How does a binder grip a surface that is mostly greasy but has charges scattered through it? It has to cover nonpolar side chains with matching shapes, while leaving polar groups either a partner or access to water. That is the problem on this anti-sigma factor antagonist, where the site is built from helices and nearby loops.

The target sequence is: MELDVRATRENGVCVLELHGEVDVYTSPALKERLVAAIEDGCNDIVVALDGVGFIDSSGLGVLVGGLRRAKERGGAIRLVCTRDNILKIFRITGLDKVFPTFATLEEAKEF

The starting binder, a nanobody, is: QVQLQESGGGLVQPGGSLRLSCAASGSTFSLIMYGWYRQAPGKQRELVAAIASRGGTQYADSVKGRFTISRDNAKNTVYLQMNSLKPEDTAVYYCTALSLRELDLYWGQGTQVTVSS

Predicted complex (target, then binder):
């Protein structure tokens, strides 16, 4: 029901740290922040999901749409996630093979 | 591109049942998740149900035990069986499909479900 998004930028990599739930009520806010980062010229994006307790199709759609926009500019989206329930959703959809996923923010930034 | 066409909506009495269908056409071989969302007048869209390519389902709490999502991969079709319908289920129901190849979430145009005496 709530989502907090903290954005920082380091050396051409934008980090979006998420806390809360990504659902139909909150995914528009995530989309706005992703699109803004891409439009401001940040095409390499790290989305940190360790603060996320739930994600549905609307949230997955935002991530996939963001990846499309980033790829159009030669960029990428990488994930930080260690939560089993969230990792399972990426696994059952096959998105674990689409989004490089790391245990730590430092690893995701260096990729 | 992927096109989604919903069918099966209509007017039904409280306690009744409907089965919605959503047929996907176009570049359908990489569809990894289907979903149903609904939007009642004056409200935002909300998740109803979703089903992933490798199994696994999600349901809104308000429909658990009454609605069932299923899929027929051979027909590229997803279904929503809606039982024990209530007036608060009245909404336009939208099918969604998430494509790995197209990197996009596709939406149908919606089908109206009205639960009324």
């Amino acid at each position: 029901m709530e989502l907090d998004v903290r954005a920082t930028r380091e050396n051409g990599v934008c980090v979006l740290e998420l806390h809360g739930e990504v659902d139909v009520y909150t995914s528009p806010a995530l989309k706005e922040r992703l699109v803004a980062a891409i439009e401001d010229g940040c095409n390499d994006i790290v989305v940190a999901l360790d603060g996320v307790g739930f994600i549905d199709s609307s949230g997955l759609g935002v991530l996939v749409g963001g990846l499309r926009r980033a790829k159009e500019r030669g960029g990428a989206i990488r994930l930080v996630c260690t939560r089993d329930n969230i990792l399972k959703i990426f696994r059952i959809t096959g998105l674990d093979k689409v989004f490089p996923t790391f245990a730590t923010l430092e690893e995701a930034k260096e990729f | 591109q992927v096109q989604l066409q919903e069918s099966g909506g209509g007017l039904v009495q409280p306690g009744g049942s409907l089965r919605l269908s959503c047929a996907a056409s176009g570049s359908t071989f990489s569809l990894i998740m289907y979903g149903w969302y609904r939007q009642a007048p004056g409200k935002q869209r909300e998740l109803v149900a979703a089903i992933a390519s490798r199994g696994g389902t999600q349901y809104a709490d308000s429909v658990k035990g009454r609605f069932t999502i299923s899929r027929d991969n051979a027909k590229n079709t997803v279904y929503l069986q809606m039982n024990s319908l209530k007036p608060e289920d009245t909404a336009v129901y939208y099918c969604t499909a998430l494509s790995l190849r197209e990197l996009d979430l596709y939406w149908g145009q919606g089908t109206q479900v009205t639960v009324s005496s």

Numbering runs sequentially along each chain and follows no antibody scheme. Every structure and outcome here is a computed view of the interface, and nothing is measured at the bench.

At the start, the binder's CDR1 loop rests on target S57, T93 and L95, its CDR2 mainly on target I92, and its CDR3 on target L60, V64, R68 and V98. Each step applies its swaps to the running best, initially this design.

Would you keep a variant with I32L, A52G and L100Q? Binder I32 lies against target T93 and L95, A52 against target I92, and L100 against target V98. Drop it; predicted binding suffers badly. No reliable pose emerges. Each swap alters a nonpolar contact, but we cannot divide the blame from this step.

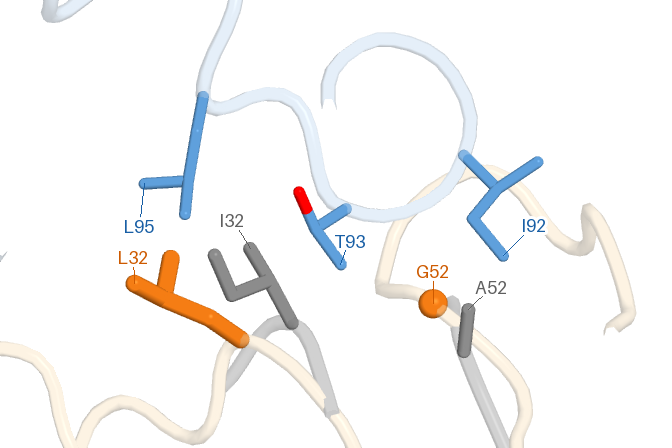
Binder swaps I32L and A52G near target I92, T93 and L95, with old side chains gray, new ones orange and target residues blue. In every panel, a dashed line is a polar contact in that particular model; the description keeps to bonds found in a majority of the models.

Should we worry about L98N, in CDR3, where leucine meets target L60 and V64? Yes, binding is predicted to worsen greatly. The variant cannot be placed with confidence. A polar amide probably pays to shed its water and gets little back from this greasy helix face.

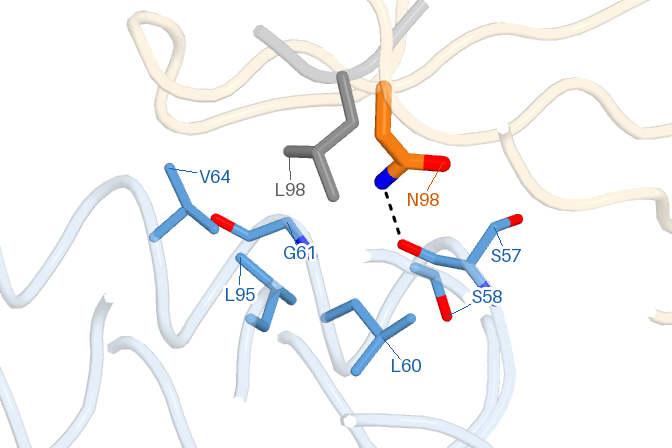
Binder L98N near target L60, G61 and V64.

Suppose we introduce G55A, L100F and L103M: what happens? Binder G55 has no steady partner, L100 touches target V98, and L103 touches target V64 and R68. Predicted binding hardly changes, so the swaps are left behind. Binder F100 adds target V64 and L95 to its contacts, M103 adds target G65, and A55 stays free. Apparently CDR3 has room here, but touching more residues need not help.

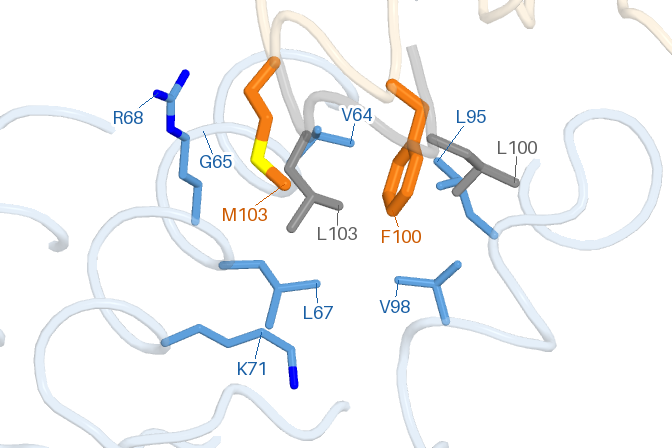
Binder L103M and L100F near target V64, G65, R68, L95 and V98.

How does L98W look, replacing the leucine on target L60 and V64? Very poor; modelled binding deteriorates sharply, with no dependable pose. Tryptophan is hydrophobic but much larger, so alongside the asparagine result it suggests that both size and polarity matter here.

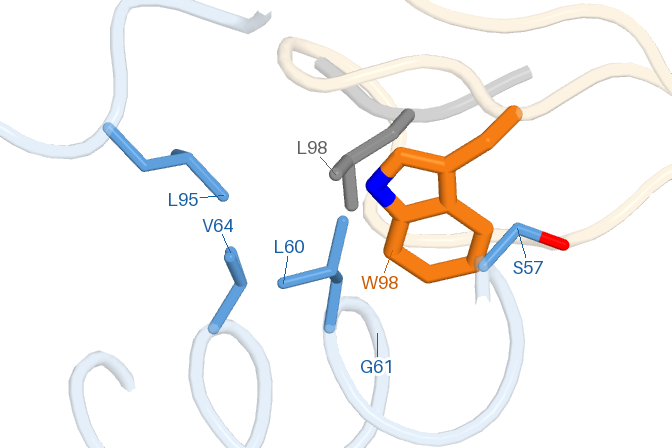
Binder L98W near target L60, G61 and V64.

Would you keep or drop Q58N, L98R and L100M together? Binder Q58 hydrogen-bonds to the backbone of target I55, while L98 and L100 cover target L60, V64 and V98. Drop them; computed binding falls steeply, and the pose is uncertain. Burying a charge at position 98 is the natural suspect, given the earlier swaps there, though the other two may contribute.

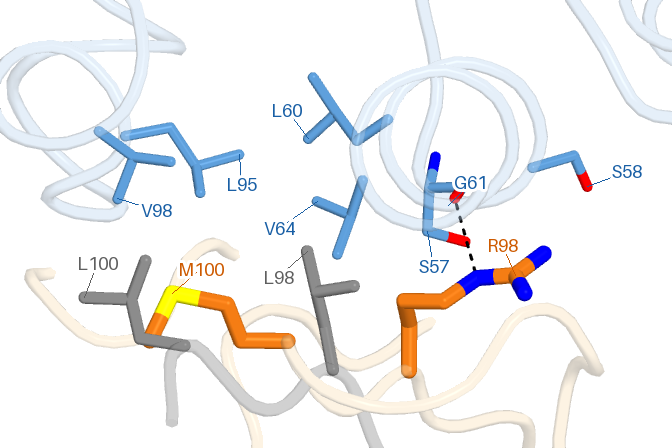
Binder L98R and L100M near target L60, V64, L95 and V98.

Is there cause for concern in M33L, R54T and Q58N? Binder M33 contacts target S57 and T93, R54 hydrogen-bonds to the target backbone at R91 and I92, and Q58 does so at target I55. Yes, binding is expected to worsen. No trustworthy pose shows why, but all three replacements are shorter and may fail to reach their partners.

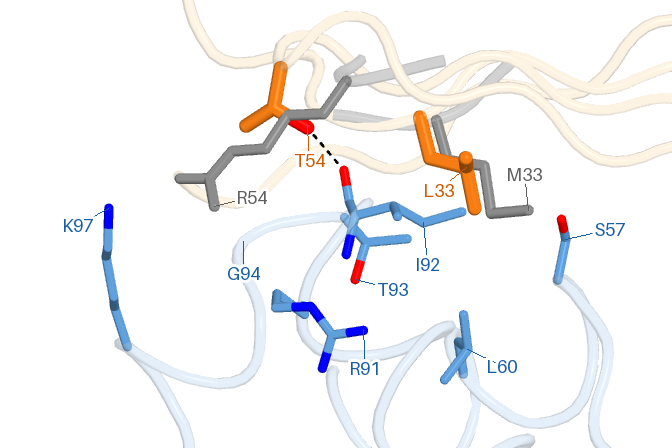
Binder R54T and M33L near target S57, R91, I92 and T93.

What would R54K, G55V and L103V do? Binder R54 holds target R91 and I92, G55 has no lasting contact, and L103 leans on target V64 and R68. Binding would probably weaken, by the prediction, and the new contacts are unresolved. Valine might strain CDR2 where glycine was, or fall short at position 103, but neither idea is tested alone.

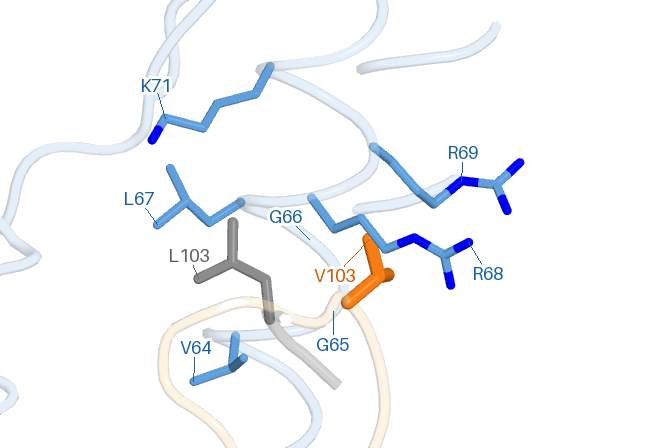
Binder L103V, laid onto the earlier design's pose, near target V64, G65 and R68.

How do R54N, G56E and E102L look? Binder R54 bonds to target R91 and I92, whereas G56 only grazes target I92 and E102 only grazes target R68. Poor; predicted binding declines, without a settled pose. The swaps rearrange charge and remove a flexible glycine, and the cause stays open.

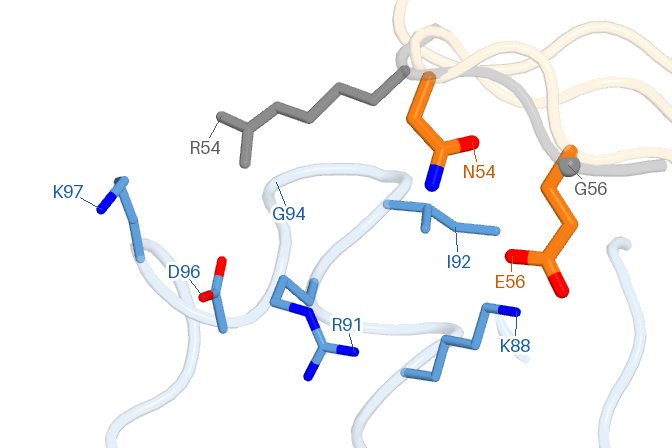
Binder R54N and G56E, laid onto the earlier design's pose, near target R91, I92 and K97.

Are I32R, L103I and L105I worth keeping? Binder I32 sits on target T93 and L95, L103 on target V64 and R68, and L105 brushes target S57 and G61. Drop them; modelled binding suffers. With no firm pose, we can only guess at a bulky charge fitting badly at position 32, or altered branching disturbing CDR3.

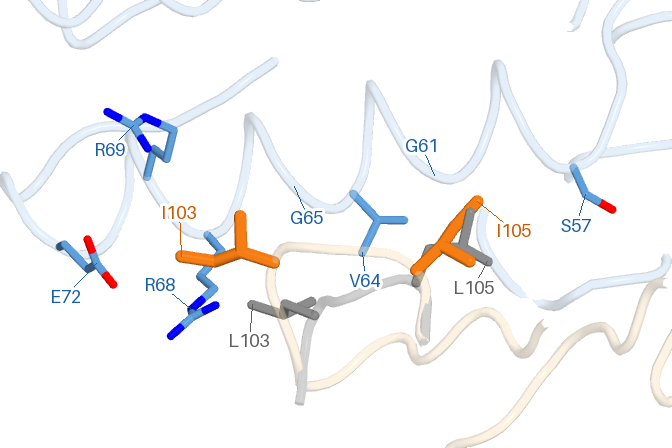
Binder L103I and L105I, laid onto the earlier design's pose, near target S57, G61, V64 and R68.

Should I32L alone worry us, at that CDR1 contact with target T93 and L95? Yes, binding is predicted to worsen, and the pose becomes unreliable. Leucine and isoleucine are isomers, so shape is the likely issue, perhaps the loss of a branch next to the backbone. This swap may explain part of the larger loss in the first step.

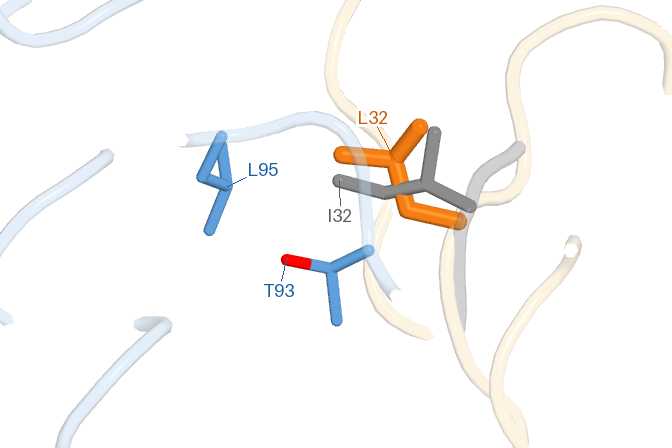
Binder I32L near target T93 and L95.

Suppose A50P enters CDR2, where alanine just skims target S57. What follows? Predicted binding weakens drastically, and no convincing pose remains. So faint a contact hardly explains that. More likely proline, which restricts the backbone and lacks an amide hydrogen, distorts the binder itself.

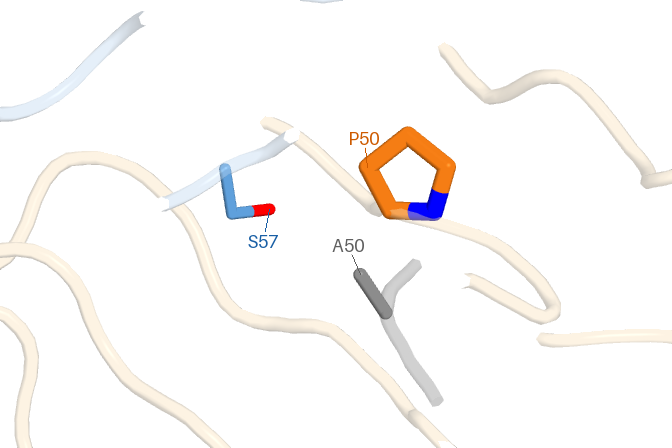
Binder A50P near target S57.

What do you make of A52H, replacing the alanine against target I92? It looks poor; computed binding deteriorates. The histidine's contacts cannot be assigned, but its ring plausibly crowds a spot where CDR2 approaches the target closely.

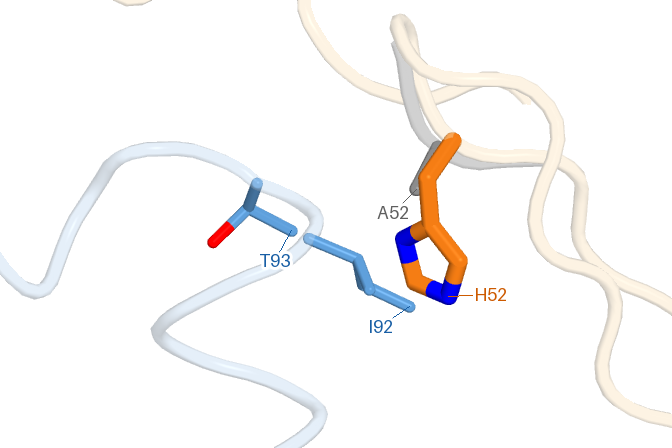
Binder A52H near target I92 and T93.

Would you keep S99D, at a CDR3 serine that scarcely reaches target V64? Either way; predicted binding stays about level, and the running best is unchanged. Aspartate also only grazes that valine. Elsewhere, binder R101 gains a backbone hydrogen bond to target R68, binder L103 shifts from target V64 to G65, and binder D104 gains a salt bridge with target K31. These changes may roughly cancel.

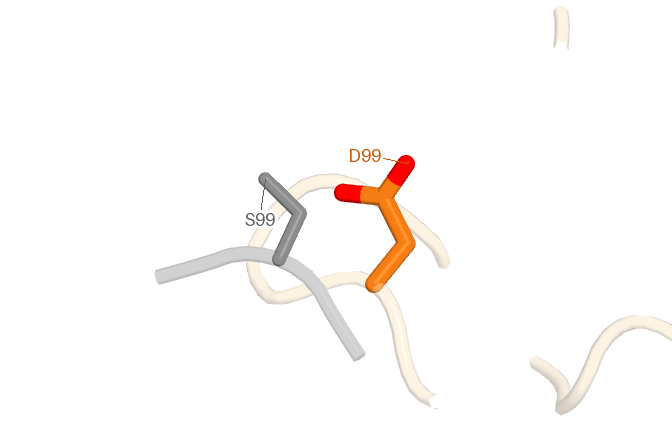
Binder S99D, with no target residue close enough to draw.

Should we worry about D104S, given that this CDR3 aspartate forms a salt bridge with target R68? No, it is predicted to enhance binding, and it becomes the running best. Serine makes only glancing contact with target V64 and R68, so the contacts do not explain the gain. Perhaps aspartate's short reach makes this particular bridge cost more than it returns.

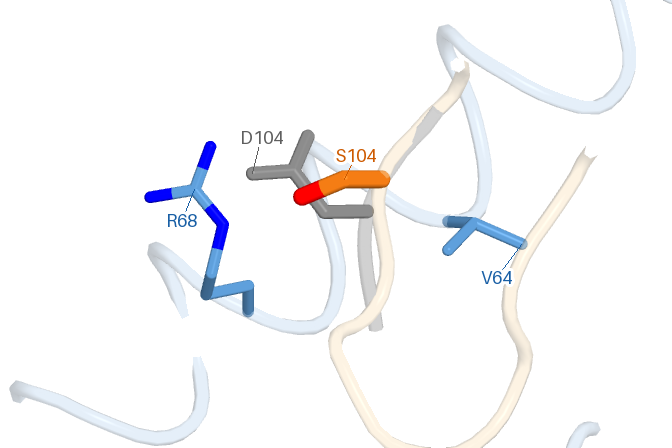
Binder D104S near target V64 and R68.

What happens if we now introduce I32V, L100R and S104E? Binder I32 touches target T93 and L95, L100 touches target V98, and S104 lightly meets target V64 and R68. Binding is expected to improve greatly, and all three are carried forward. Binder V32 keeps target T93, R100 lies along target L95 and V98, and E104 restores a salt bridge with target R68. Binder L105 also settles onto target G61. Plausibly valine preserves the useful branch, arginine's long stem supplies nonpolar surface, and glutamate reaches more comfortably than aspartate. The credit belongs to the set.

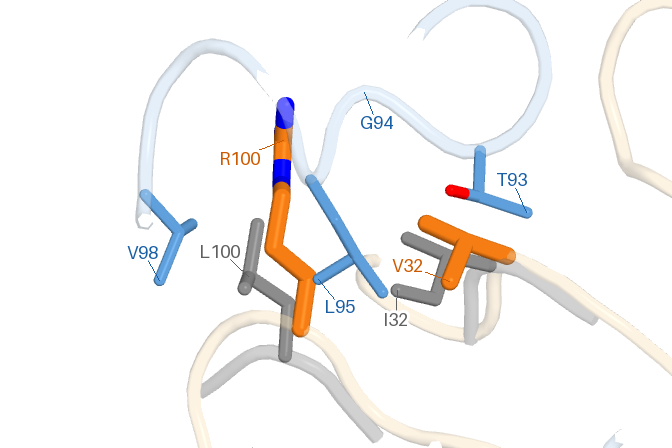
Binder L100R and I32V near target T93, G94, L95 and V98.

How does S30G look, at a CDR1 position with no stable target contact? Promising: modelled binding improves, and the swap joins the running best. Glycine has no steady partner either, but binder R100 gains a hydrogen bond to the backbone of target G94. The effect seems indirect, perhaps through a freer CDR1 letting the neighbouring loop adjust.

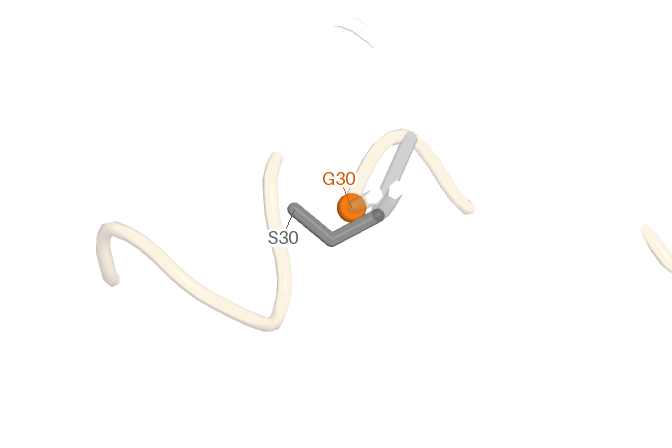
Binder S30G, with no target residue close enough to draw.

Would you keep R54K on its own? This arginine rests on target I92, bonds to the target backbone at R91 and I92, and sits near the like charge of target K97. Either way; predicted binding barely shifts, so arginine stays. Lysine keeps the packing but loses both the hydrogen bonding and the close approach to that charge. The loss and the relief may offset each other.

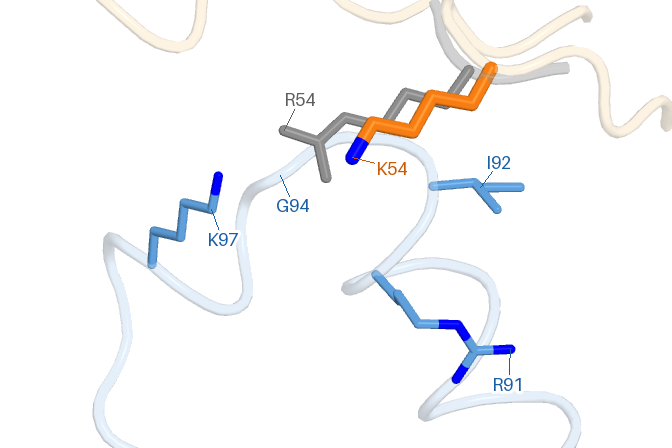
Binder R54K near target R91, I92 and K97.

Need we worry about M33E, where methionine now rests on target T93? Yes, binding is predicted to worsen severely, and methionine stays. Glutamate instead contacts and hydrogen-bonds to target S57, while binder Q58 loses its bond to the backbone of target I55. The new bond probably cannot repay those losses and the partial burial of a charge.

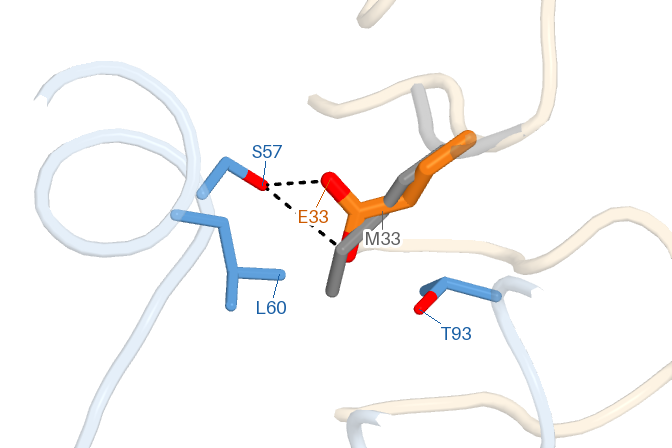
Binder M33E near target S57, L60 and T93.

The best design overall carries S30G, I32V, L100R and D104E relative to the start, and is predicted to bind far better, with a confidently modelled interface. Its sequence is: QVQLQESGGGLVQPGGSLRLSCAASGSTFGLVMYGWYRQAPGKQRELVAAIASRGGTQYADSVKGRFTISRDNAKNTVYLQMNSLKPEDTAVYYCTALSRRELELYWGQGTQVTVSS

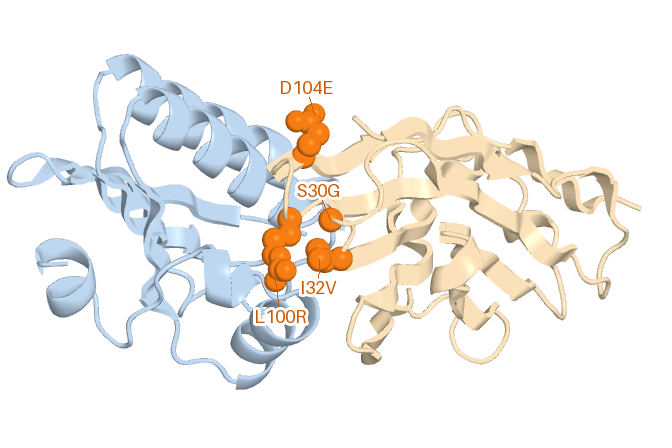
The whole final complex, with the target pale blue, the binder pale orange and side chains that differ from the start as orange spheres.

So what does this target want from a binder? The predictions favor a closely fitted nonpolar centre: binder L98 on target L60, methionine at 33 and a beta-branched residue at 32 on target T93, and a small alanine at 52 against target I92. Leucine at 103 covers target V64, L67 and R68. Around that centre, binder Y37, S53, R54 and Q58 hydrogen-bond to the target backbone, although Y37 and S53 are never varied and lysine serves about as well at 54.

The predictions also favor glycine at binder position 30 and, as a set with V32, long charged side chains in CDR3: R100 across target G94, L95 and V98, and E104 paired with target R68. They disfavor polar or oversized residues at binder position 98, a negative charge at 33, leucine at 32, proline at 50 and a bulky ring at 52. An added contact or salt bridge does not by itself promise better predicted binding, since the side chain making it must also suit its surroundings.